# Designing a nanobody against a DGPFAETKE domain protein

An arginine on one of the target's helices stands out at this site, held by two aspartates of the starting nanobody. Nearby lie hydrophobic side chains and glycine-rich strands. The target is a DGPFAETKE domain-containing protein from Anaeromyxobacter, possibly just one domain of it.

Target sequence: MKYLTFMRSSESYRAAPPPQALMEAMGQFIERSFKDGVLADTGGLLPSKDGFRVRLANGKLAVTDGPFSEAKEVIGGWAVIKTATRAEALRVATEFMELHRKHWPGFEGECEVRPIEEYEPAP

Starting nanobody: QVQLVESGGGLVQAGGSLRLSCAASGFTIDSYGTAWYRQAPGKEREWVAAISDDGDVTRYADSVKGRFTISRDNAKNTVYLQMNSLKPEDTAVYYCNVFRNFEIVPGRSYWGQGTQVTVSA

Here is the predicted structure of the unmutated complex.
């Protein structure tokens, strides 16, 4: 089963450089997770000022450029993980958050994990 | 070539002021957060101040709040640290850092070579 994961944290973290020890530990964790087949893909999101929304409402399309300043939390990173069970997915997300607890005292954030129904395109 | 070059350090008497600059070349800073760190002899490098990519969010270490002001000029590709009411405890090499915090993957981080600030009693 694949899961989409993403991290939410306070907007104040836009001015919070991650500790170097966390960046090193995260790099090692990501490398191992790719080799183990647990991590299928991952990335960081650039600031929302470089993004846009396309809204459909009342039969009309409207495009809004970022930034999306109404949110008090931001999404910085995402991943797709692959595990045999939900319990394994929870363990992986927990280990990820433990790295933050260990290497970034006082960090606050939330890793949201959602199961994916995969799409198979016609051949 | 990506570079960060700090300038504006020097010798100053306690109570004085200095303005540090950090000029970026080889990339634009407008999508990066920026921070200043310092390292005194025999001590670990410590965080001093940070500012978001658009300048809307600033943060300061308690030891410098009210005395130091971080700012940025994205058009000049430069970050500043205004240091007022300097104390001998502020003596250190000051480093400029740019970063992107991705929270799940290692962020991008670049460091300057540092500029010496010496505050005499």

Every structure and binding outcome here comes from a model's prediction, with nothing measured in the laboratory. Both chains are numbered sequentially, without an antibody numbering scheme. Substitutions are always in the binder, and each design is built on and compared with the best design so far.

## Design 1: R100P

In CDR3, the binder's R100 rests against target L46. What is the expected binding outcome of R100P?

Prediction: Probably improved binding.

P100 lies against target M23 instead. Binder S31, Y32 and D53 gain contacts with target D50, L46 and K49 respectively, while N101 and I104 lose some of theirs. Proline restricts the backbone and may settle the loop into a better fit. P100 is carried forward.

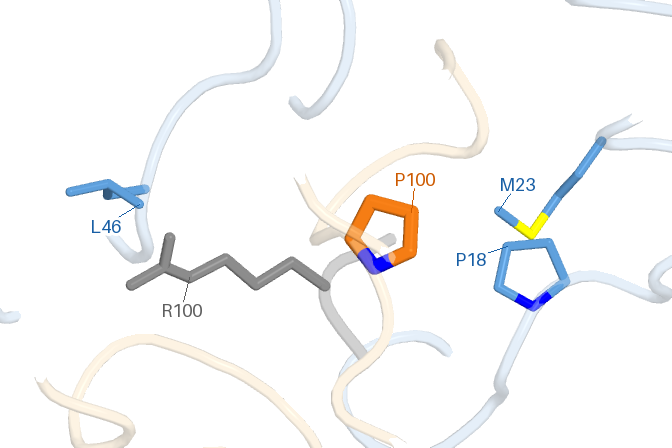
R100P near target P18, M23 and L46, with the old side chain gray, the new one orange and target residues blue. Here and below, any dashes link polar atoms that lie close in one sampled model; the discussion ignores those that don't recur across predictions.

## Design 2: S109Y

Binder S109, also in CDR3, now touches target M23. Does S109Y help or harm binding?

Prediction: It harms binding greatly.

The model finds no reliable arrangement of the complex. A large ring may crowd this spot, though there are no contacts to confirm it.

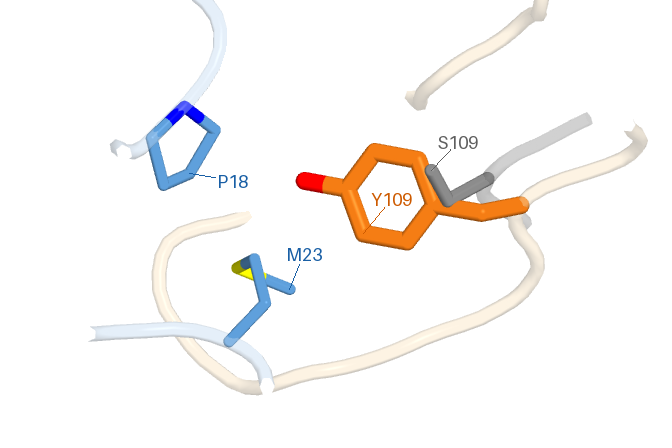
S109Y beside target P18 and M23.

## Design 3: V57I

In CDR2, binder V57 sits against target A15. If you tried V57I, what would you anticipate?

Prediction: An improvement in binding.

I57 keeps A15 and reaches target E11, while binder D56 gains a salt bridge to the target's arginine, R14. The extra carbon plausibly covers more of the helix. I57 stays.

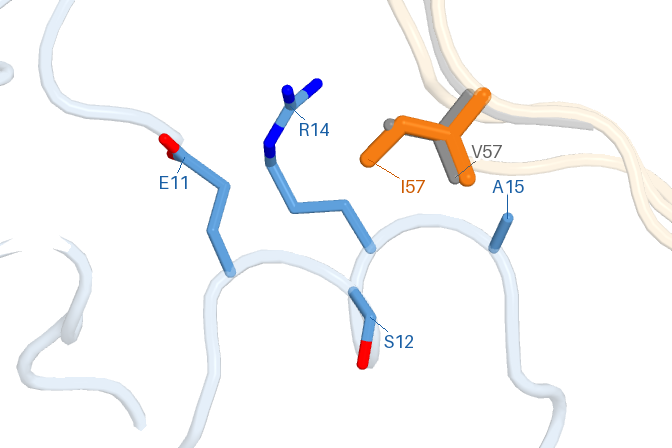
V57I with target E11, S12, R14 and A15.

## Design 4: D53P and E103D

Binder D53 in CDR2 forms salt bridges with target R14 and K49 and touches P47. Binder E103 in CDR3 lies against target P18, L22 and H100, hydrogen bonding to the histidine. What do D53P and E103D together do to affinity?

Prediction: They lower it sharply.

No trustworthy pose emerges. Proline removes a charge and aspartate shortens a side chain's reach, but their effects cannot be separated here.

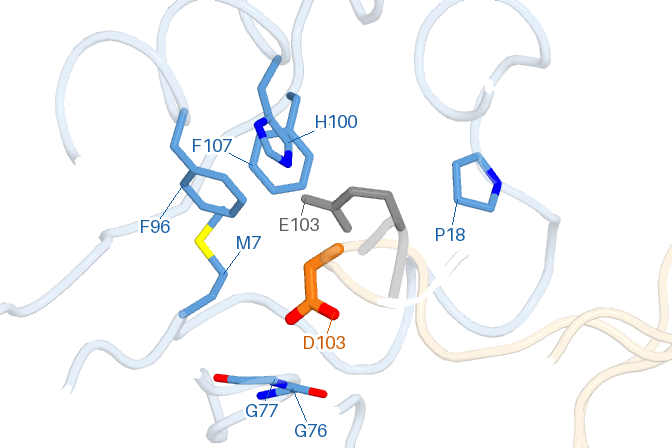
E103D among target M7, P18, G76, G77, F96, H100 and F107.

## Design 5: S109Y alongside I57

Binder S109 still touches target M23. With I57 present, would you call S109Y a gain or a loss?

Prediction: Seemingly a loss for binding.

Y109 lies against target Q20 instead, and binder I104 loses target F96. The ring may displace the loop. The contacts do not explain why the penalty is milder this time.

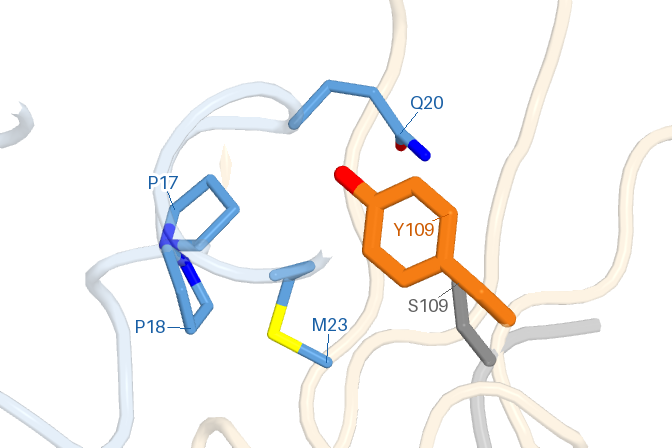
S109Y near target P17, P18, Q20 and M23.

## Design 6: F102H and S109N

In CDR3, binder F102 contacts target M7, G76, G77 and F96, while S109 touches target M23. Does F102H with S109N outperform the best design so far?

Prediction: Yes, it binds better.

H102 lies against target G44 and G76 and hydrogen bonds to the G77 backbone. N109 keeps M23 and hydrogen bonds to target Q20. Either new bond could contribute, so neither substitution gets sole credit. Both are kept.

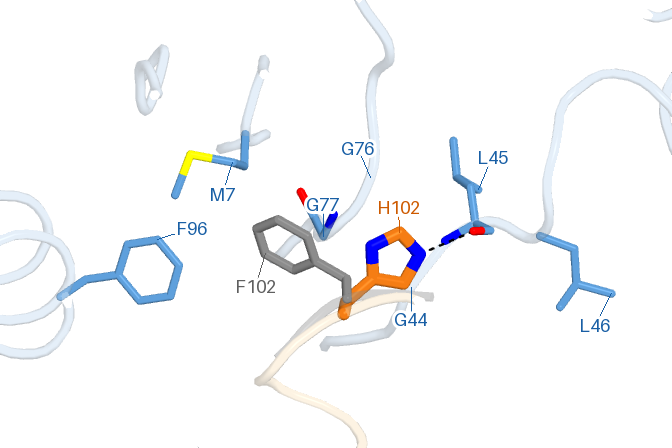
F102H among target M7, G44, L45, L46, G76, G77 and F96.

## Design 7: A35P and P100L

Binder A35 in CDR1 grazes target P17, and binder P100 rests on target M23. What binding outcome do you expect from A35P with P100L?

Prediction: Probably much diminished binding.

P35 contacts P17, and L100 turns to target L46, as arginine did. Binder E103, I104 and N109 each lose a contact, although others appear. The cause could be lost rigidity at 100, backbone strain at 35, or both.

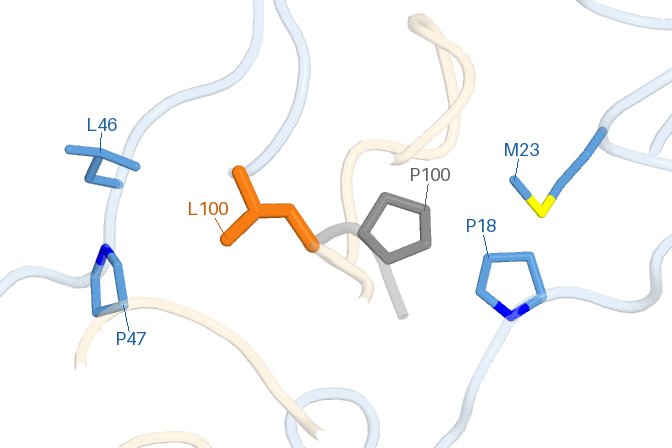
P100L with target P18, M23, L46 and P47.

## Design 8: D53L

Binder D53 bridges target R14 and K49. Plainly put, does D53L help or harm?

Prediction: It harms binding severely.

The model cannot place the binder with confidence. Leucine is close to aspartate in size but uncharged, which suggests that the charge matters between these two positive residues.

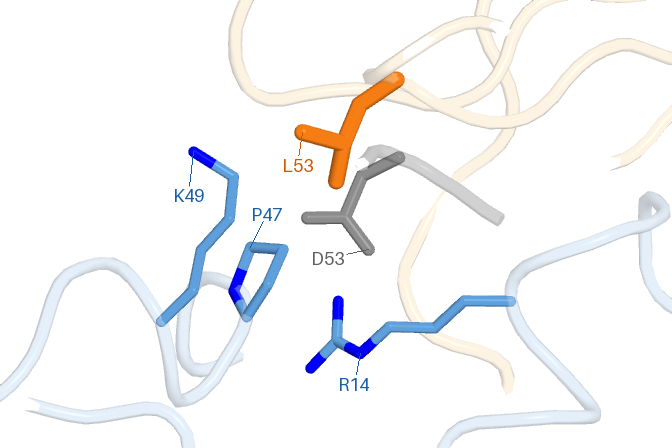
D53L beside target R14, P47 and K49.

## Design 9: P106R

Binder P106 in CDR3 leans on target M23. What would you anticipate from P106R?

Prediction: Essentially no change in binding.

R106 only brushes target G27, so the proline's contact seems dispensable. With no clear gain, P106 remains.

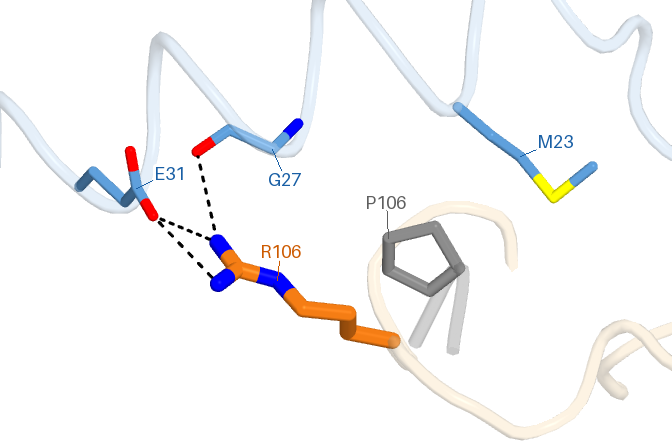
P106R near target M23, G27 and E31.

## Design 10: G33P and D53G

Binder G33 in CDR1 skims target R14, and binder D53 pairs with target R14 and K49. What do G33P and D53G do to affinity?

Prediction: They lower it greatly.

No dependable complex results. Losing the charge again fits this outcome, but proline may also distort CDR1.

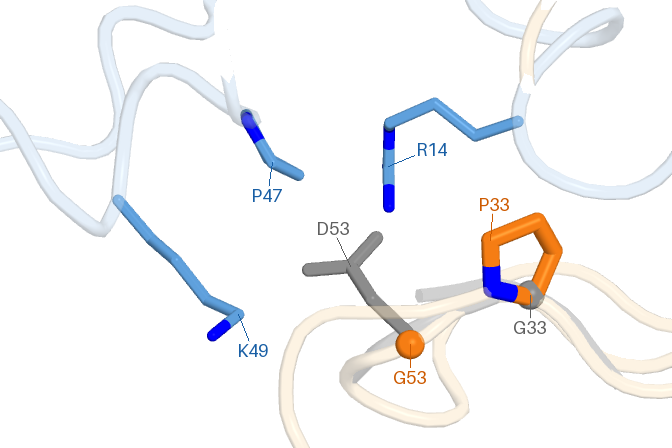
D53G and G33P laid onto the earlier design's pose, with target R14, P47 and K49.

## Design 11: Y32L

Binder Y32 in CDR1 covers target L46. In your view, is Y32L a gain or a loss?

Prediction: Seemingly a loss for binding.

L32 makes no consistent target contact. Despite some gains elsewhere, binder P100 and P106 leave target M23, and N109 loses its bond to target Q20. The longer aromatic side chain probably helps seat the binder.

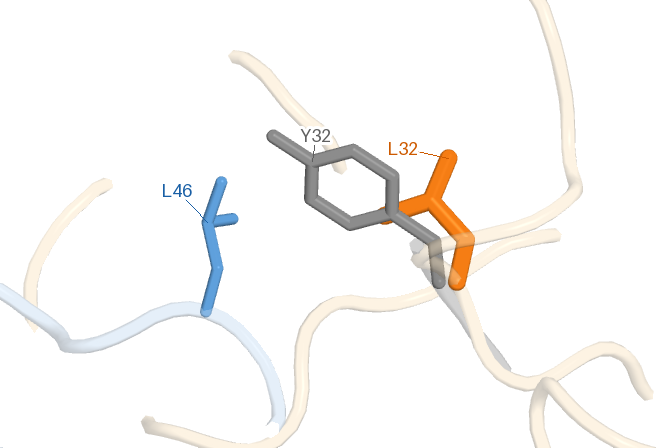
Y32L beside target L46.

## Design 12: G33T

Binder G33 makes only glancing contact with target R14. Does G33T outperform the best design so far?

Prediction: No, it binds far worse.

The binder's placement becomes uncertain. Glycine may supply space or a backbone shape that threonine cannot, so a light contact need not mean a free position.

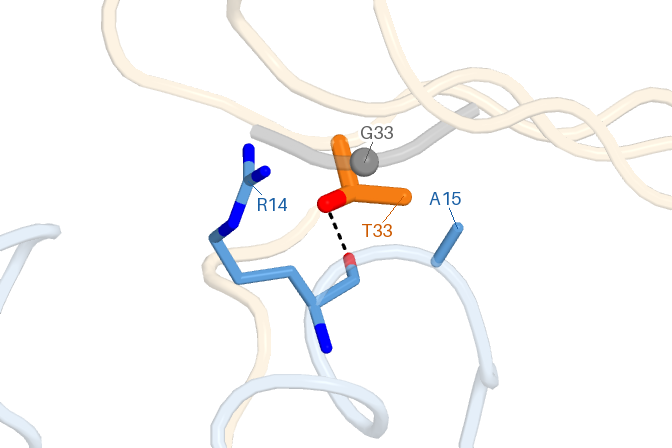
G33T near target R14 and A15.

## Design 13: S52Q

Binder S52 in CDR2 tucks against target R14. What is the expected outcome of S52Q?

Prediction: Probably much weaker binding.

The model settles on no convincing pose. The longer glutamine may crowd R14 and disturb its salt bridges.

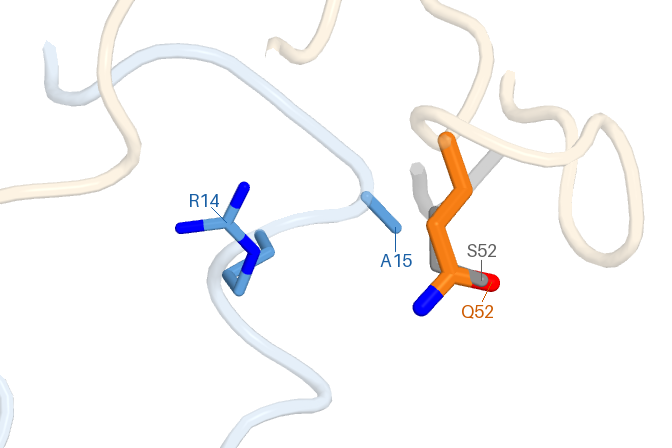
S52Q near target R14 and A15.

## Design 14: S31T

Binder S31 in CDR1 hydrogen bonds to target D50. Does S31T help or harm?

Prediction: It harms binding.

T31 merely grazes target P47, K49 and D50, and binder Y32 loses target L46. The hydroxyl survives, but the added methyl may push it out of bonding position.

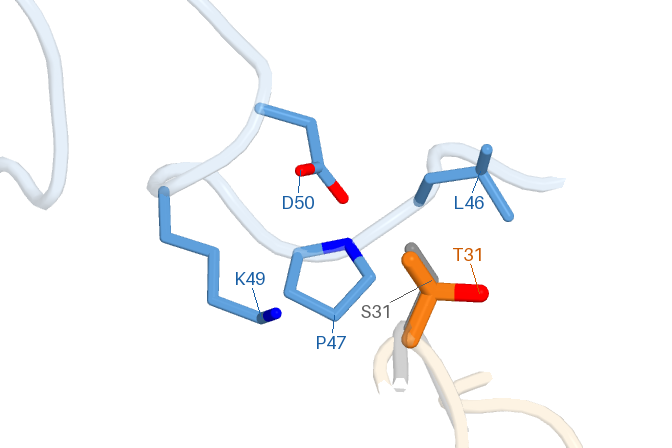
S31T with target L46, P47, K49 and D50.

## Design 15: H102Q

Binder H102 touches target G44 and G76 and bonds to the G77 backbone. If you tried H102Q, what would you anticipate?

Prediction: An improvement in binding.

Q102 keeps these contacts and adds a hydrogen bond to the backbone of target L45, while binder N101 gains target P47. Glycines leave backbone accessible, and a flexible amide seems well suited to bonding with it. Q102 is carried forward.

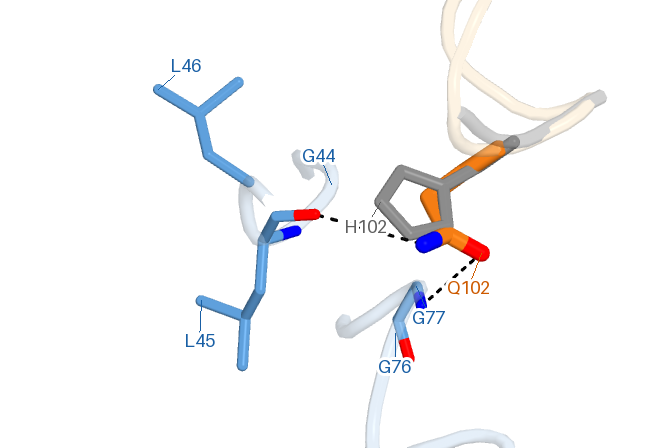
H102Q among target G44, L45, L46, G76 and G77.

## Design 16: Q102L

Binder Q102 bonds to the backbone of target L45 and G77. What does Q102L do to affinity?

Prediction: It lowers it sharply.

L102 hardly reaches target G76, and binder E103 loses its packing on target P18 and L22 and its bond to H100. Leucine's side chain cannot hydrogen bond, supporting the idea that polar contacts here steady the loop.

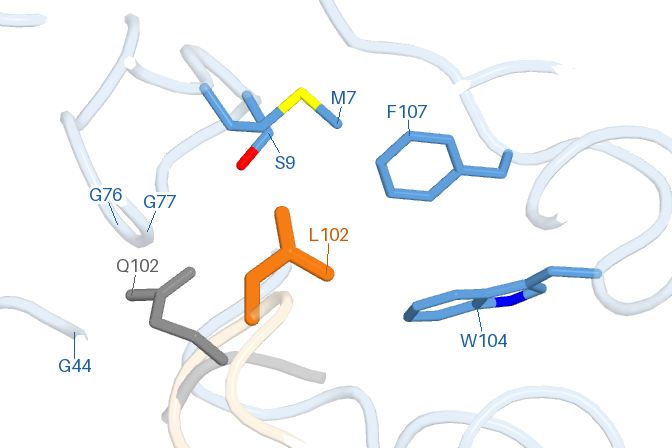
Q102L with target M7, S9, G44, G76, G77, W104 and F107.

## Design 17: E103G

Binder E103 contacts target P18 and L22 and bonds to H100. Would you judge E103G a gain or a loss?

Prediction: Seemingly a loss for binding.

G103 only skims target P18 and W104, and binder Q102 loses target G44 and G77. Positions 102 and 103 appear to support each other.

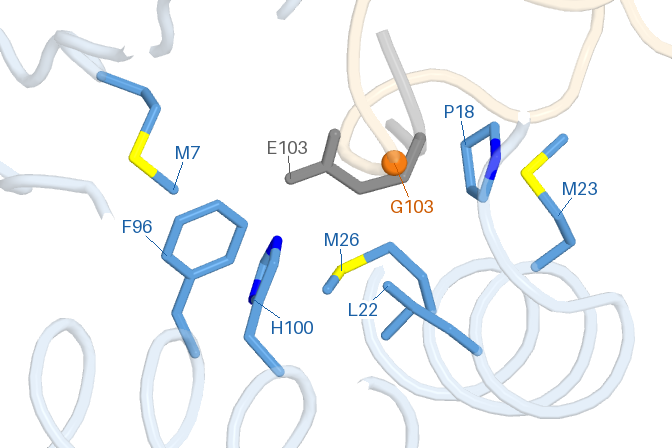
E103G among target M7, P18, L22, M23, M26, F96 and H100.

## Design 18: I51R

Binder I51 in CDR2 lightly touches target R14 and A15. Does I51R outperform the best design so far?

Prediction: No, it binds far worse.

No credible pose is found. This isoleucine usually faces a nanobody's core, so arginine may disrupt CDR2, besides bringing positive charge near target R14.

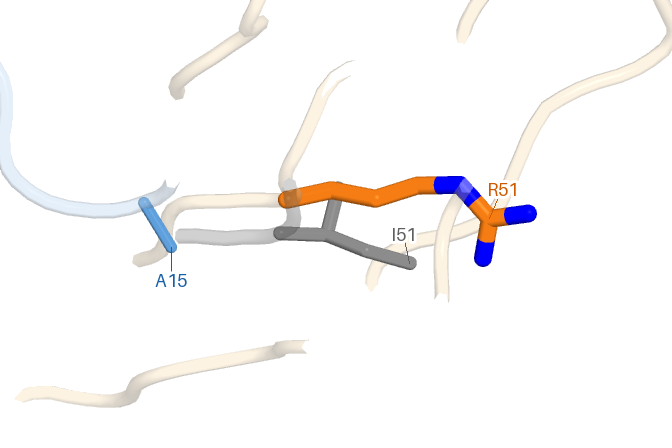
I51R beside target A15.

## What this target wants

Design 15 is the best overall. It carries V57I, R100P, F102Q and S109N, has a confidently modelled interface, and is predicted to bind far better than the start.

Final nanobody: QVQLVESGGGLVQAGGSLRLSCAASGFTIDSYGTAWYRQAPGKEREWVAAISDDGDITRYADSVKGRFTISRDNAKNTVYLQMNSLKPEDTAVYYCNVFPNQEIVPGRNYWGQGTQVTVSA

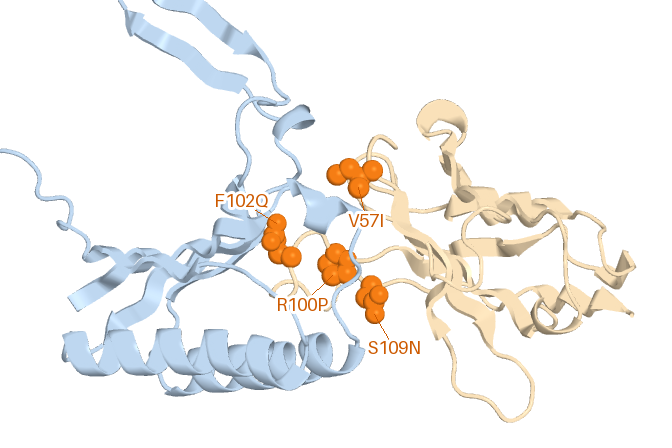
The final complex, with the target pale blue, the binder pale orange and side chains that differ from the start as orange spheres.

Around target R14 and K49, the predictions favor negative charge: binder D53 bridges both, with D54 and D56 also pairing with R14. They favor small residues at binder positions 33 and 52 and isoleucine at 57. In CDR1, S31 suits target D50 and Y32 suits target L46.

In CDR3, they favor proline at 100 against target M23, glutamine at 102 for the target's exposed backbone, and glutamate at 103 for target H100. Binder F99 and I104 provide broad nonpolar contact, though neither was varied. N109 fits beside target Q20 but was never tried alone, and position 106 tolerates arginine.

The predictions argue against removing the charge at binder position 53, enlarging 31, 33 or 52, or placing arginine at 51, leucine at 32 or 102, glycine at 103 or tyrosine at 109.